The site on the phycobilisome degradation protein NblA from Oscillatoria posed a problem of mixed chemistry. Leucines and a phenylalanine lay among charged and polar side chains on a largely helical surface, so a binder had to cover greasy patches without stranding their polar neighbors. The structures and changes in binding described here all came from computation, not experiment.

Target sequence: MISDIIKQVLQTGYLSVTTEQKLRLMFENCSTLEELDALSDLQEAILSGQVTRDLCVNAYERGSVAVE

Starting nanobody, numbered sequentially like the target: QVQLQESGGGLVAAGGSLRLSCAASGNISSIRMMGWYRQAPGKERELVASILSIGFTIYADSVKGRFTISRDNAKNTVYLAMASLKPEDTAVYYCAAIRRGGGGGPVDSEEAYNYWGQGTQVTVSS

A model of the two together, with the target as the first chain:
């Protein structure tokens, strides 16, 4: 589920807006401790530059921008 | 070993706002998720909000739209901005964290959290 999606993102090196939103919704509804480890791998890959996060995804488009 | 230190609790009038902070120290590389639980007198401890370093969040239904969780990855600090506070928000608020290497189970269960702070009191007067 989440881990399969993360494996694909790690292989391609790119995290699209659509894929990130899918992961976010899956995390919000039903996540396990195993899937947290996979999400942590994704976090490390983004920080290291192995995965490029889509820069067009600003906070304002994710429903939290108005809080600023 | 991880230490969690809450701050920012206090007394606030209904309708007011308050911001809690939780700073993590120690072996922080083992932390996968941080969040807030609360326990009101006579009630079970409940999840309020949690956040991953990539910004994915979970909120309890009772706080959606009023509370915002955020994270400063450089400081390993998580914040809970509480607005439109109600007397029923009165509780001890606990910072909690999940470490890597856990087994199965839901991430929103109390049992998933390996590290707990000492708690900070939030009191909302009517």
């Amino acid at each position: 589920m989440i881990s399969d999606i993360i494996k694909q993102v790690l292989q391609t090196g790119y995290l699209s807006v659509t894929t990130e939103q899918k992961l976010r919704l899956m995390f919000e509804n039903c996540s396990t401790l195993e899937e947290l480890d996979a999400l942590s791998d994704l976090q490390e890959a983004i920080l290291s530059g192995q995965v490029t996060r889509d820069l067009c995804v600003n906070a304002y488009e994710r429903g939290s921008v108005a809080v600023e | 070993q991880v230490q969690l230190q809450e701050s920012g609790g206090g007394l606030v009038a209904a309708g007011g706002s308050l911001r809690l902070s939780c700073a993590a120290s120690g072996n922080i590389s083992s932390i996968r998720m941080m969040g807030w639980y609360r326990q009101a007198p006579g009630k079970e401890r409940e999840l309020v909000a949690s956040i991953l370093s990539i910004g994915f969040t979970i909120y309890a239904d009772s706080v959606k739209g009023r509370f915002t969780i955020s994270r400063d990855n450089a400081k390993n600090t998580v914040y809970l901005a509480m607005a439109s506070l109600k007397p029923e928000d009165t509780a001890v608020y606990y910072c909690a964290a999940i470490r890597r290497g856990g087994g199965g189970g839901p991430v929103d269960s109390e049992e998933a959290y390996n590290y707990w702070g000492q708690g900070t009191q939030v009191t909302v007067s009517s």

In the starting model, the nanobody's CDR2 loop lay across target F27, L39 and Q43, while CDR3 ran along target S31 through L36 and reached D41. Each variant was made from the working design, the best so far, and compared with it.

R32->H + L52->F + I54->Q + R100->N was predicted to weaken binding. Binder R32 had grazed the target, L52 and I54 had supplied nonpolar contacts, and R100 had formed a salt bridge with target D41. The variant could not be placed reliably, and no single mutation could be blamed.

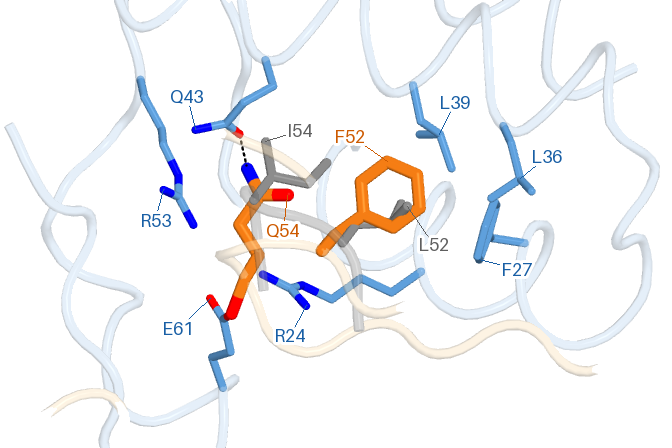
L52->F and I54->Q near target F27, L36, L39 and Q43, with old side chains gray, new ones orange and target residues blue. Each close-up shows one of several predicted models, with close polar atoms joined by dashes; only those that persist from model to model count as bonds in the text.

After R100->W, the predicted affinity was about the same. This CDR3 mutation gave up the salt bridge to target D41, and tryptophan found no lasting contact, although the backbone of binder I54 gained a hydrogen bond to target Q43. The salt bridge appeared dispensable, and the working design stayed unchanged.

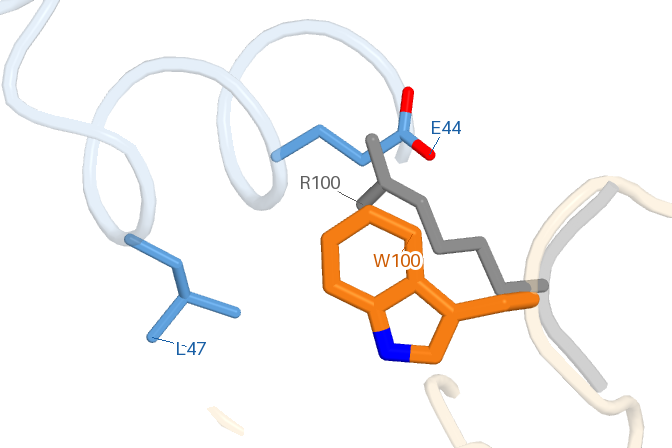
R100->W near target E44 and L47, with the old binder laid onto the new pose.

The binding prediction for F56->I was a loss. Binder F56 in CDR2 had nestled against target E20, L23, R24, F27 and L39, and with isoleucine no trustworthy complex emerged. A shorter, branched side chain probably could not cover the same surface as the flat ring.

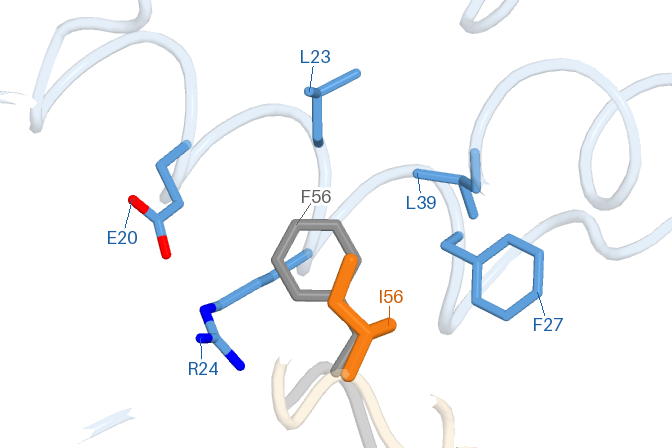
F56->I among target E20, L23, R24, F27 and L39.

In the model, F56->G also made binding weaker. Removing the side chain again left the binding arrangement uncertain, consistent with the ring anchoring CDR2. Neither replacement was kept.

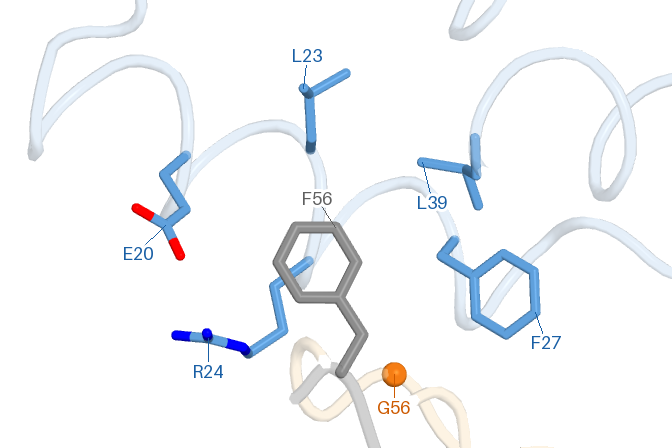
F56->G beside target E20, L23, R24, F27 and L39.

With G103->T, the computed affinity was essentially unchanged. Glycine and threonine alike only brushed target L33, so the added side chain seemed to offer nothing at this point in CDR3. Glycine stayed.

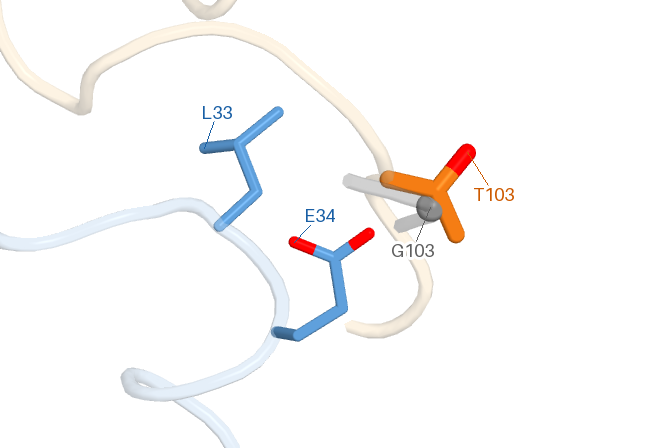
G103->T beside target L33 and E34.

L52->A came out as a predicted gain and became the working design. The CDR2 leucine had rested on target F27, L36 and L39, whereas alanine only skimmed F27 and L36. Meanwhile, binder I54 gained contact with target L42. Trimming the side chain may have let the loop settle better, even at the cost of direct contact.

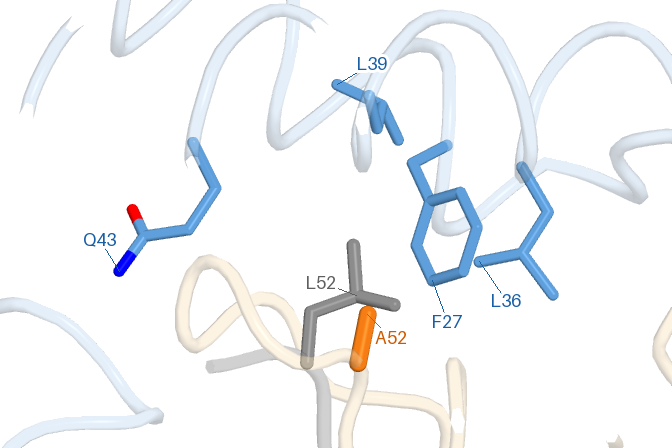
L52->A facing target F27, L36, L39 and Q43.

I54->R was expected to make binding much weaker and was dropped. The binder's isoleucine had been lying against target L39, L42 and Q43, and the arginine variant yielded no dependable placement. A long, charged side chain was probably a poor match for this leucine-lined patch.

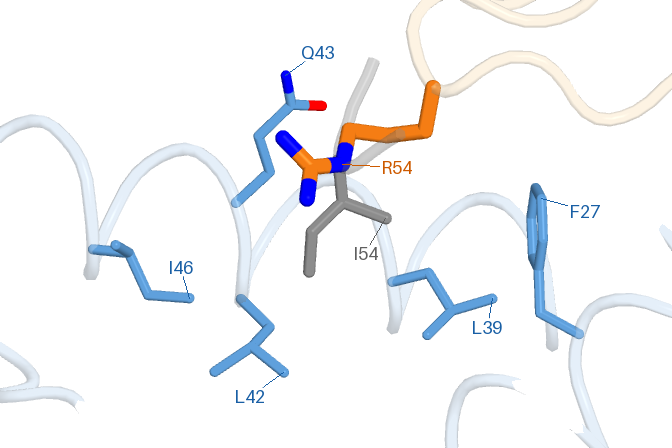
I54->R near target L39, L42, Q43 and I46.

After F56->L, the modelled affinity was lower. Leucine retained contact with target L23, R24, F27 and L39 but no longer reached E20. Binder S53 picked up contacts with target L39 and S40, including a hydrogen bond to the latter, which evidently did not compensate. Hydrophobicity alone seemed insufficient without the ring's reach and shape, so phenylalanine stayed.

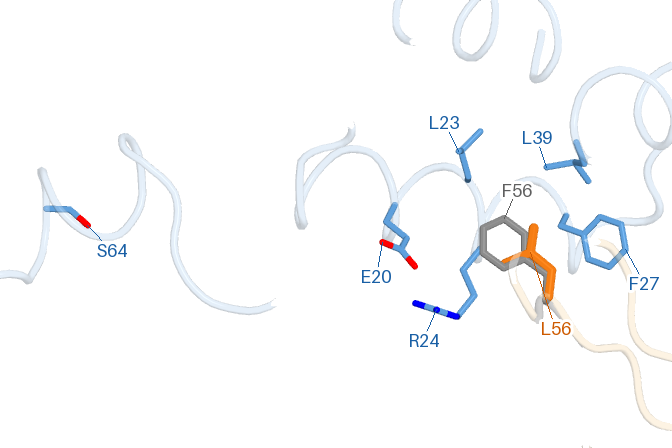
F56->L among target E20, L23, R24, F27 and L39.

The prediction for G105->I was a gain, and it was carried forward. This CDR3 position kept its backbone hydrogen bond to target L33 and now laid a side chain against that leucine too, plausibly burying more nonpolar surface. Elsewhere, the backbone of binder G101 bonded to target D37, while binder R32 moved its salt bridge from target D37 to E44 and leaned on S40.

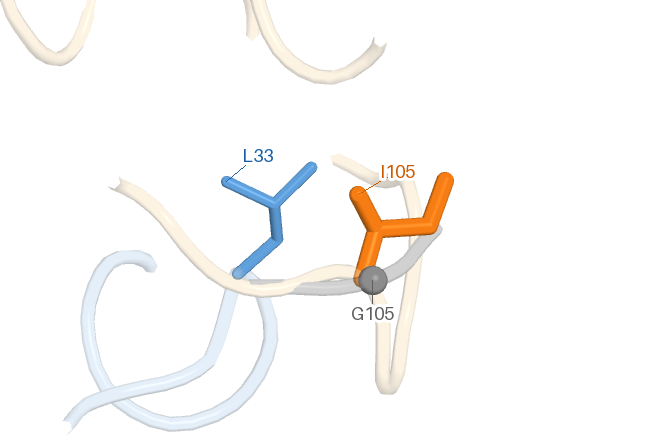
G105->I beside target L33.

By the same calculation, G55->N would weaken binding. Glycine had only grazed target R24, and asparagine made a backbone hydrogen bond to it, while binder A52 drew closer to target F27. However, binder I54 lost its contact with target L42 and its bond to target R53, and binder V107 left target F27. Those losses may have outweighed the gains, and the mutation was discarded.

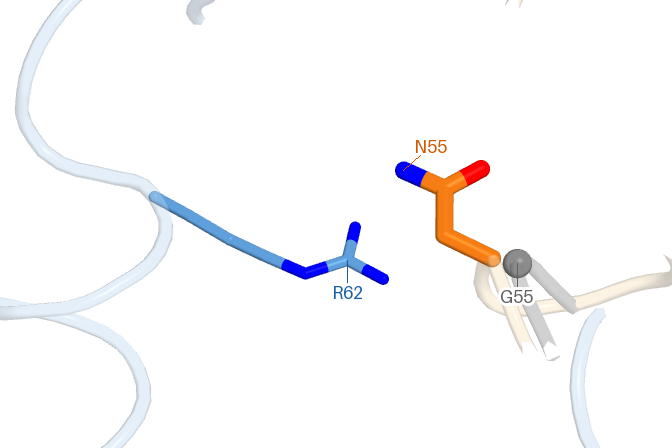
G55->N with target R62.

After R32->L + F56->Y + I58->P + I98->T, the predicted affinity was far lower, and no convincing complex formed. The mutations removed the binder's salt bridge to target E44, added a hydroxyl to the ring at 56, and replaced the isoleucines that had covered target F27 (binder I58) and L33 and L36 (binder I98). Any could have contributed, and none was kept.

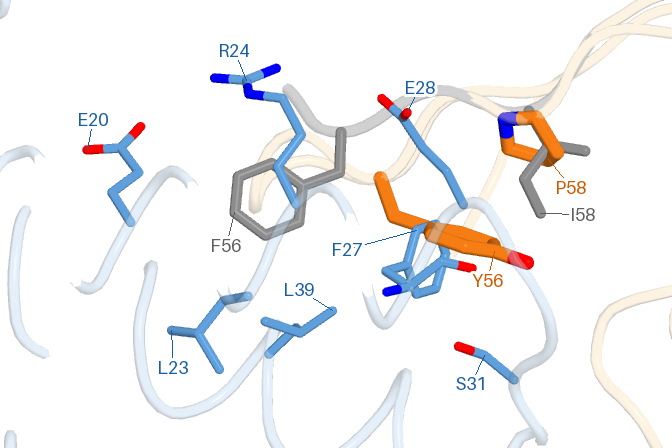
F56->Y and I58->P near target L23, R24, F27 and L39, with the variant laid onto the earlier design's pose.

A52->S + I54->L + R100->K + G102->Y was computed to be a large loss and was set aside. Binder S52 and Y102 touched the target as lightly as their predecessors, L54 added contact with target L39, and K100 lacked the salt bridge to target D41. Backbone bonds from binder G101 to target D37 and from binder G103 to target L33 disappeared, as did binder V107's contact with target F27. Since losing the salt bridge had been tolerated before, a disturbed CDR3 backbone was a plausible cause, though no mutation was isolated.

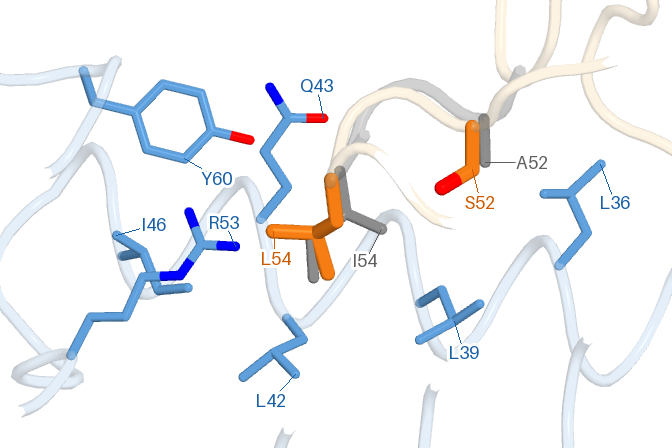
I54->L and A52->S near target L36, L39, L42, Q43 and R53.

On this modelling, S53->A + I54->L + G55->D + G105's replacement I105->T would strengthen binding, and the set became the working design. Binder A53 sat against target L39 and Q43, closer than serine had. Binder L54 still covered target L42 and Q43, with its backbone bond shifting from target R53 to Q43. Binder D55 made the same backbone bond to target R24 as asparagine had, so that bond alone could not explain the gain. Binder T105 preserved both kinds of contact with target L33, and G102 gained a backbone bond to target D37.

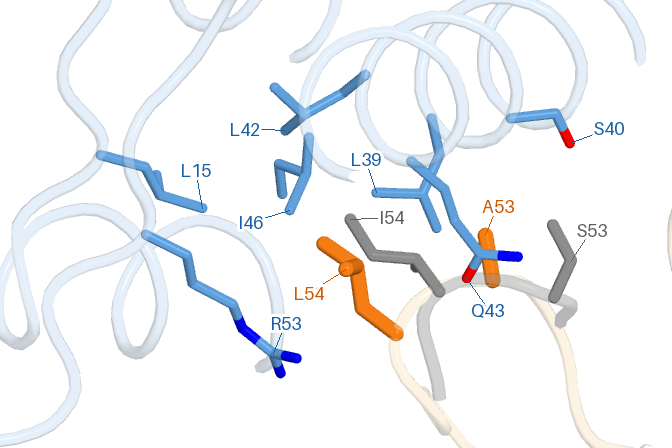
I54->L and S53->A near target L39, S40, L42 and Q43.

After the reversion L54->I, the expected affinity was lower, so leucine stayed. Both residues contacted target L42 and Q43 and kept the backbone bond to Q43, leaving no local explanation. Farther away, binder R32 lost its salt bridge to target E44 and binder R100 withdrew from target D37. Side-chain branching may have subtly altered how the nanobody sat.

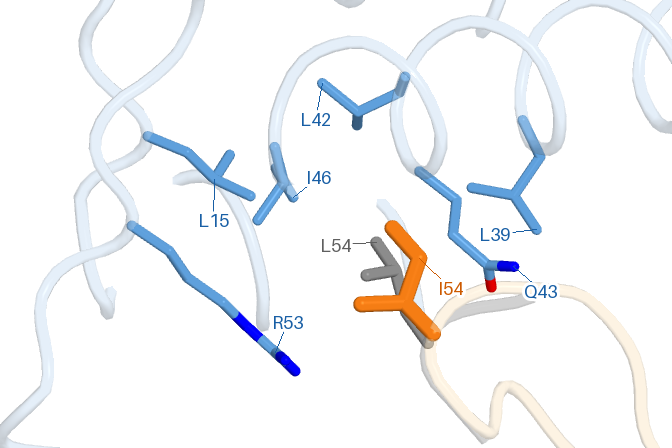
L54->I near target L39, L42, Q43 and R53.

The prediction for I28->T + G104->R + P106->Q + D108->T was a gain, and all were adopted. Binder positions 28 and 108 had no persistent target contact before or after, and 104 still only brushed target T32. Binder Q106 donated a hydrogen bond to the backbone of target S31, which proline could not do. That was the clearest change, but its contribution was not tested separately.

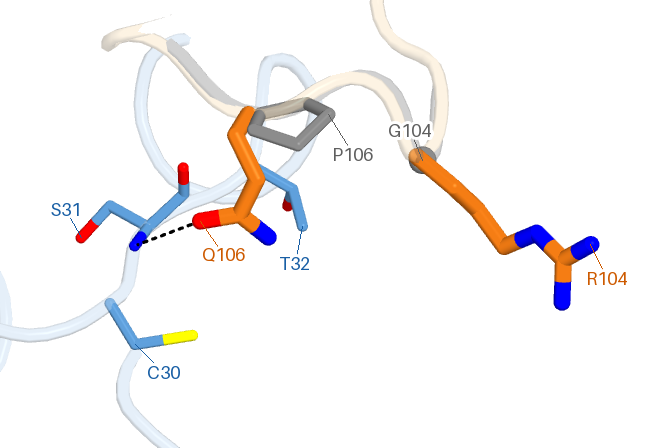
P106->Q and G104->R beside target C30, S31 and T32.

G103->E was predicted to make binding much weaker. By now, binder G103 formed backbone hydrogen bonds with target L33 and E34. Glutamate lost these, and the bonds from binder G102 to target D37 and from binder Q106 to target S31 went too. Threonine had been tolerated before this network formed, so the tighter fit may have required glycine, or the added negative charge may have been repelled by target E34 and D37.

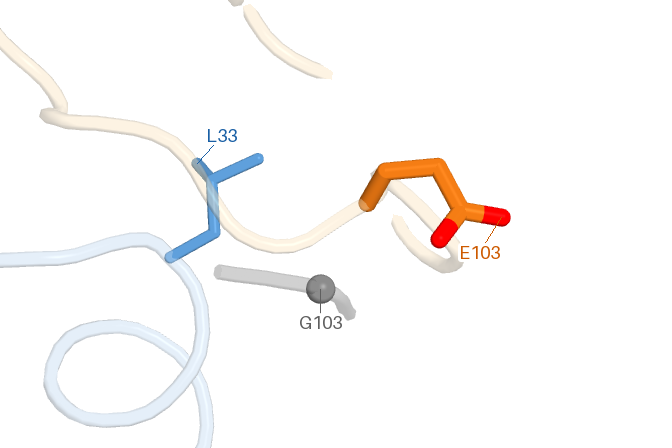
G103->E beside target L33, with the old binder laid onto the new pose.

The best design therefore carried I28->T + L52->A + S53->A + I54->L + G55->D + G104->R + G105->T + P106->Q + D108->T. Its interface was modelled with confidence, and it was predicted to bind far better than the starting nanobody.

Final sequence: QVQLQESGGGLVAAGGSLRLSCAASGNTSSIRMMGWYRQAPGKERELVASIAALDFTIYADSVKGRFTISRDNAKNTVYLAMASLKPEDTAVYYCAAIRRGGGRTQVTSEEAYNYWGQGTQVTVSS

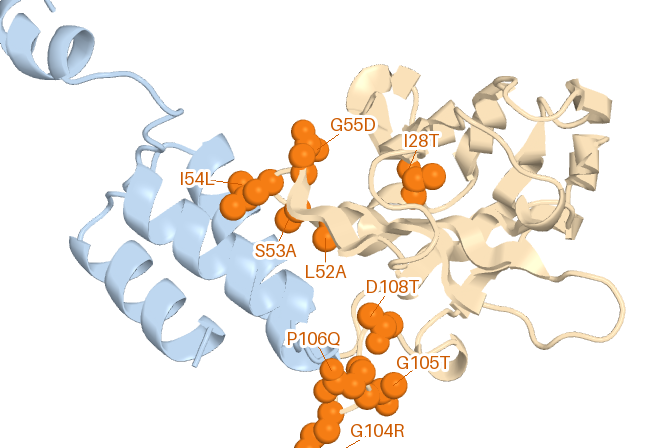
The whole final complex, with the target pale blue, the binder pale orange and side chains that differ from the start shown as orange spheres.

For this target, the predictions favored a shaped nonpolar face in CDR2: phenylalanine at binder 56 against target L23, R24, F27 and L39, a small alanine at 52, and leucine at 54 beside target Q43. Binder M33, I58, I98 and V107 completed the cover over target F27, L33 and L36, though none was varied alone.

In CDR3, they favored backbone hydrogen bonding to target S31, L33, E34 and D37, with glycines at binder 101 to 103 and a side chain at 105 that could rest on target L33. Binder A53, D55 and Q106 belonged to successful combinations but had no individual support, and the salt bridge from binder R100 appeared optional. The changes to avoid were a smaller, nonaromatic residue at binder 56, arginine at 54, asparagine at 55 and glutamate at 103.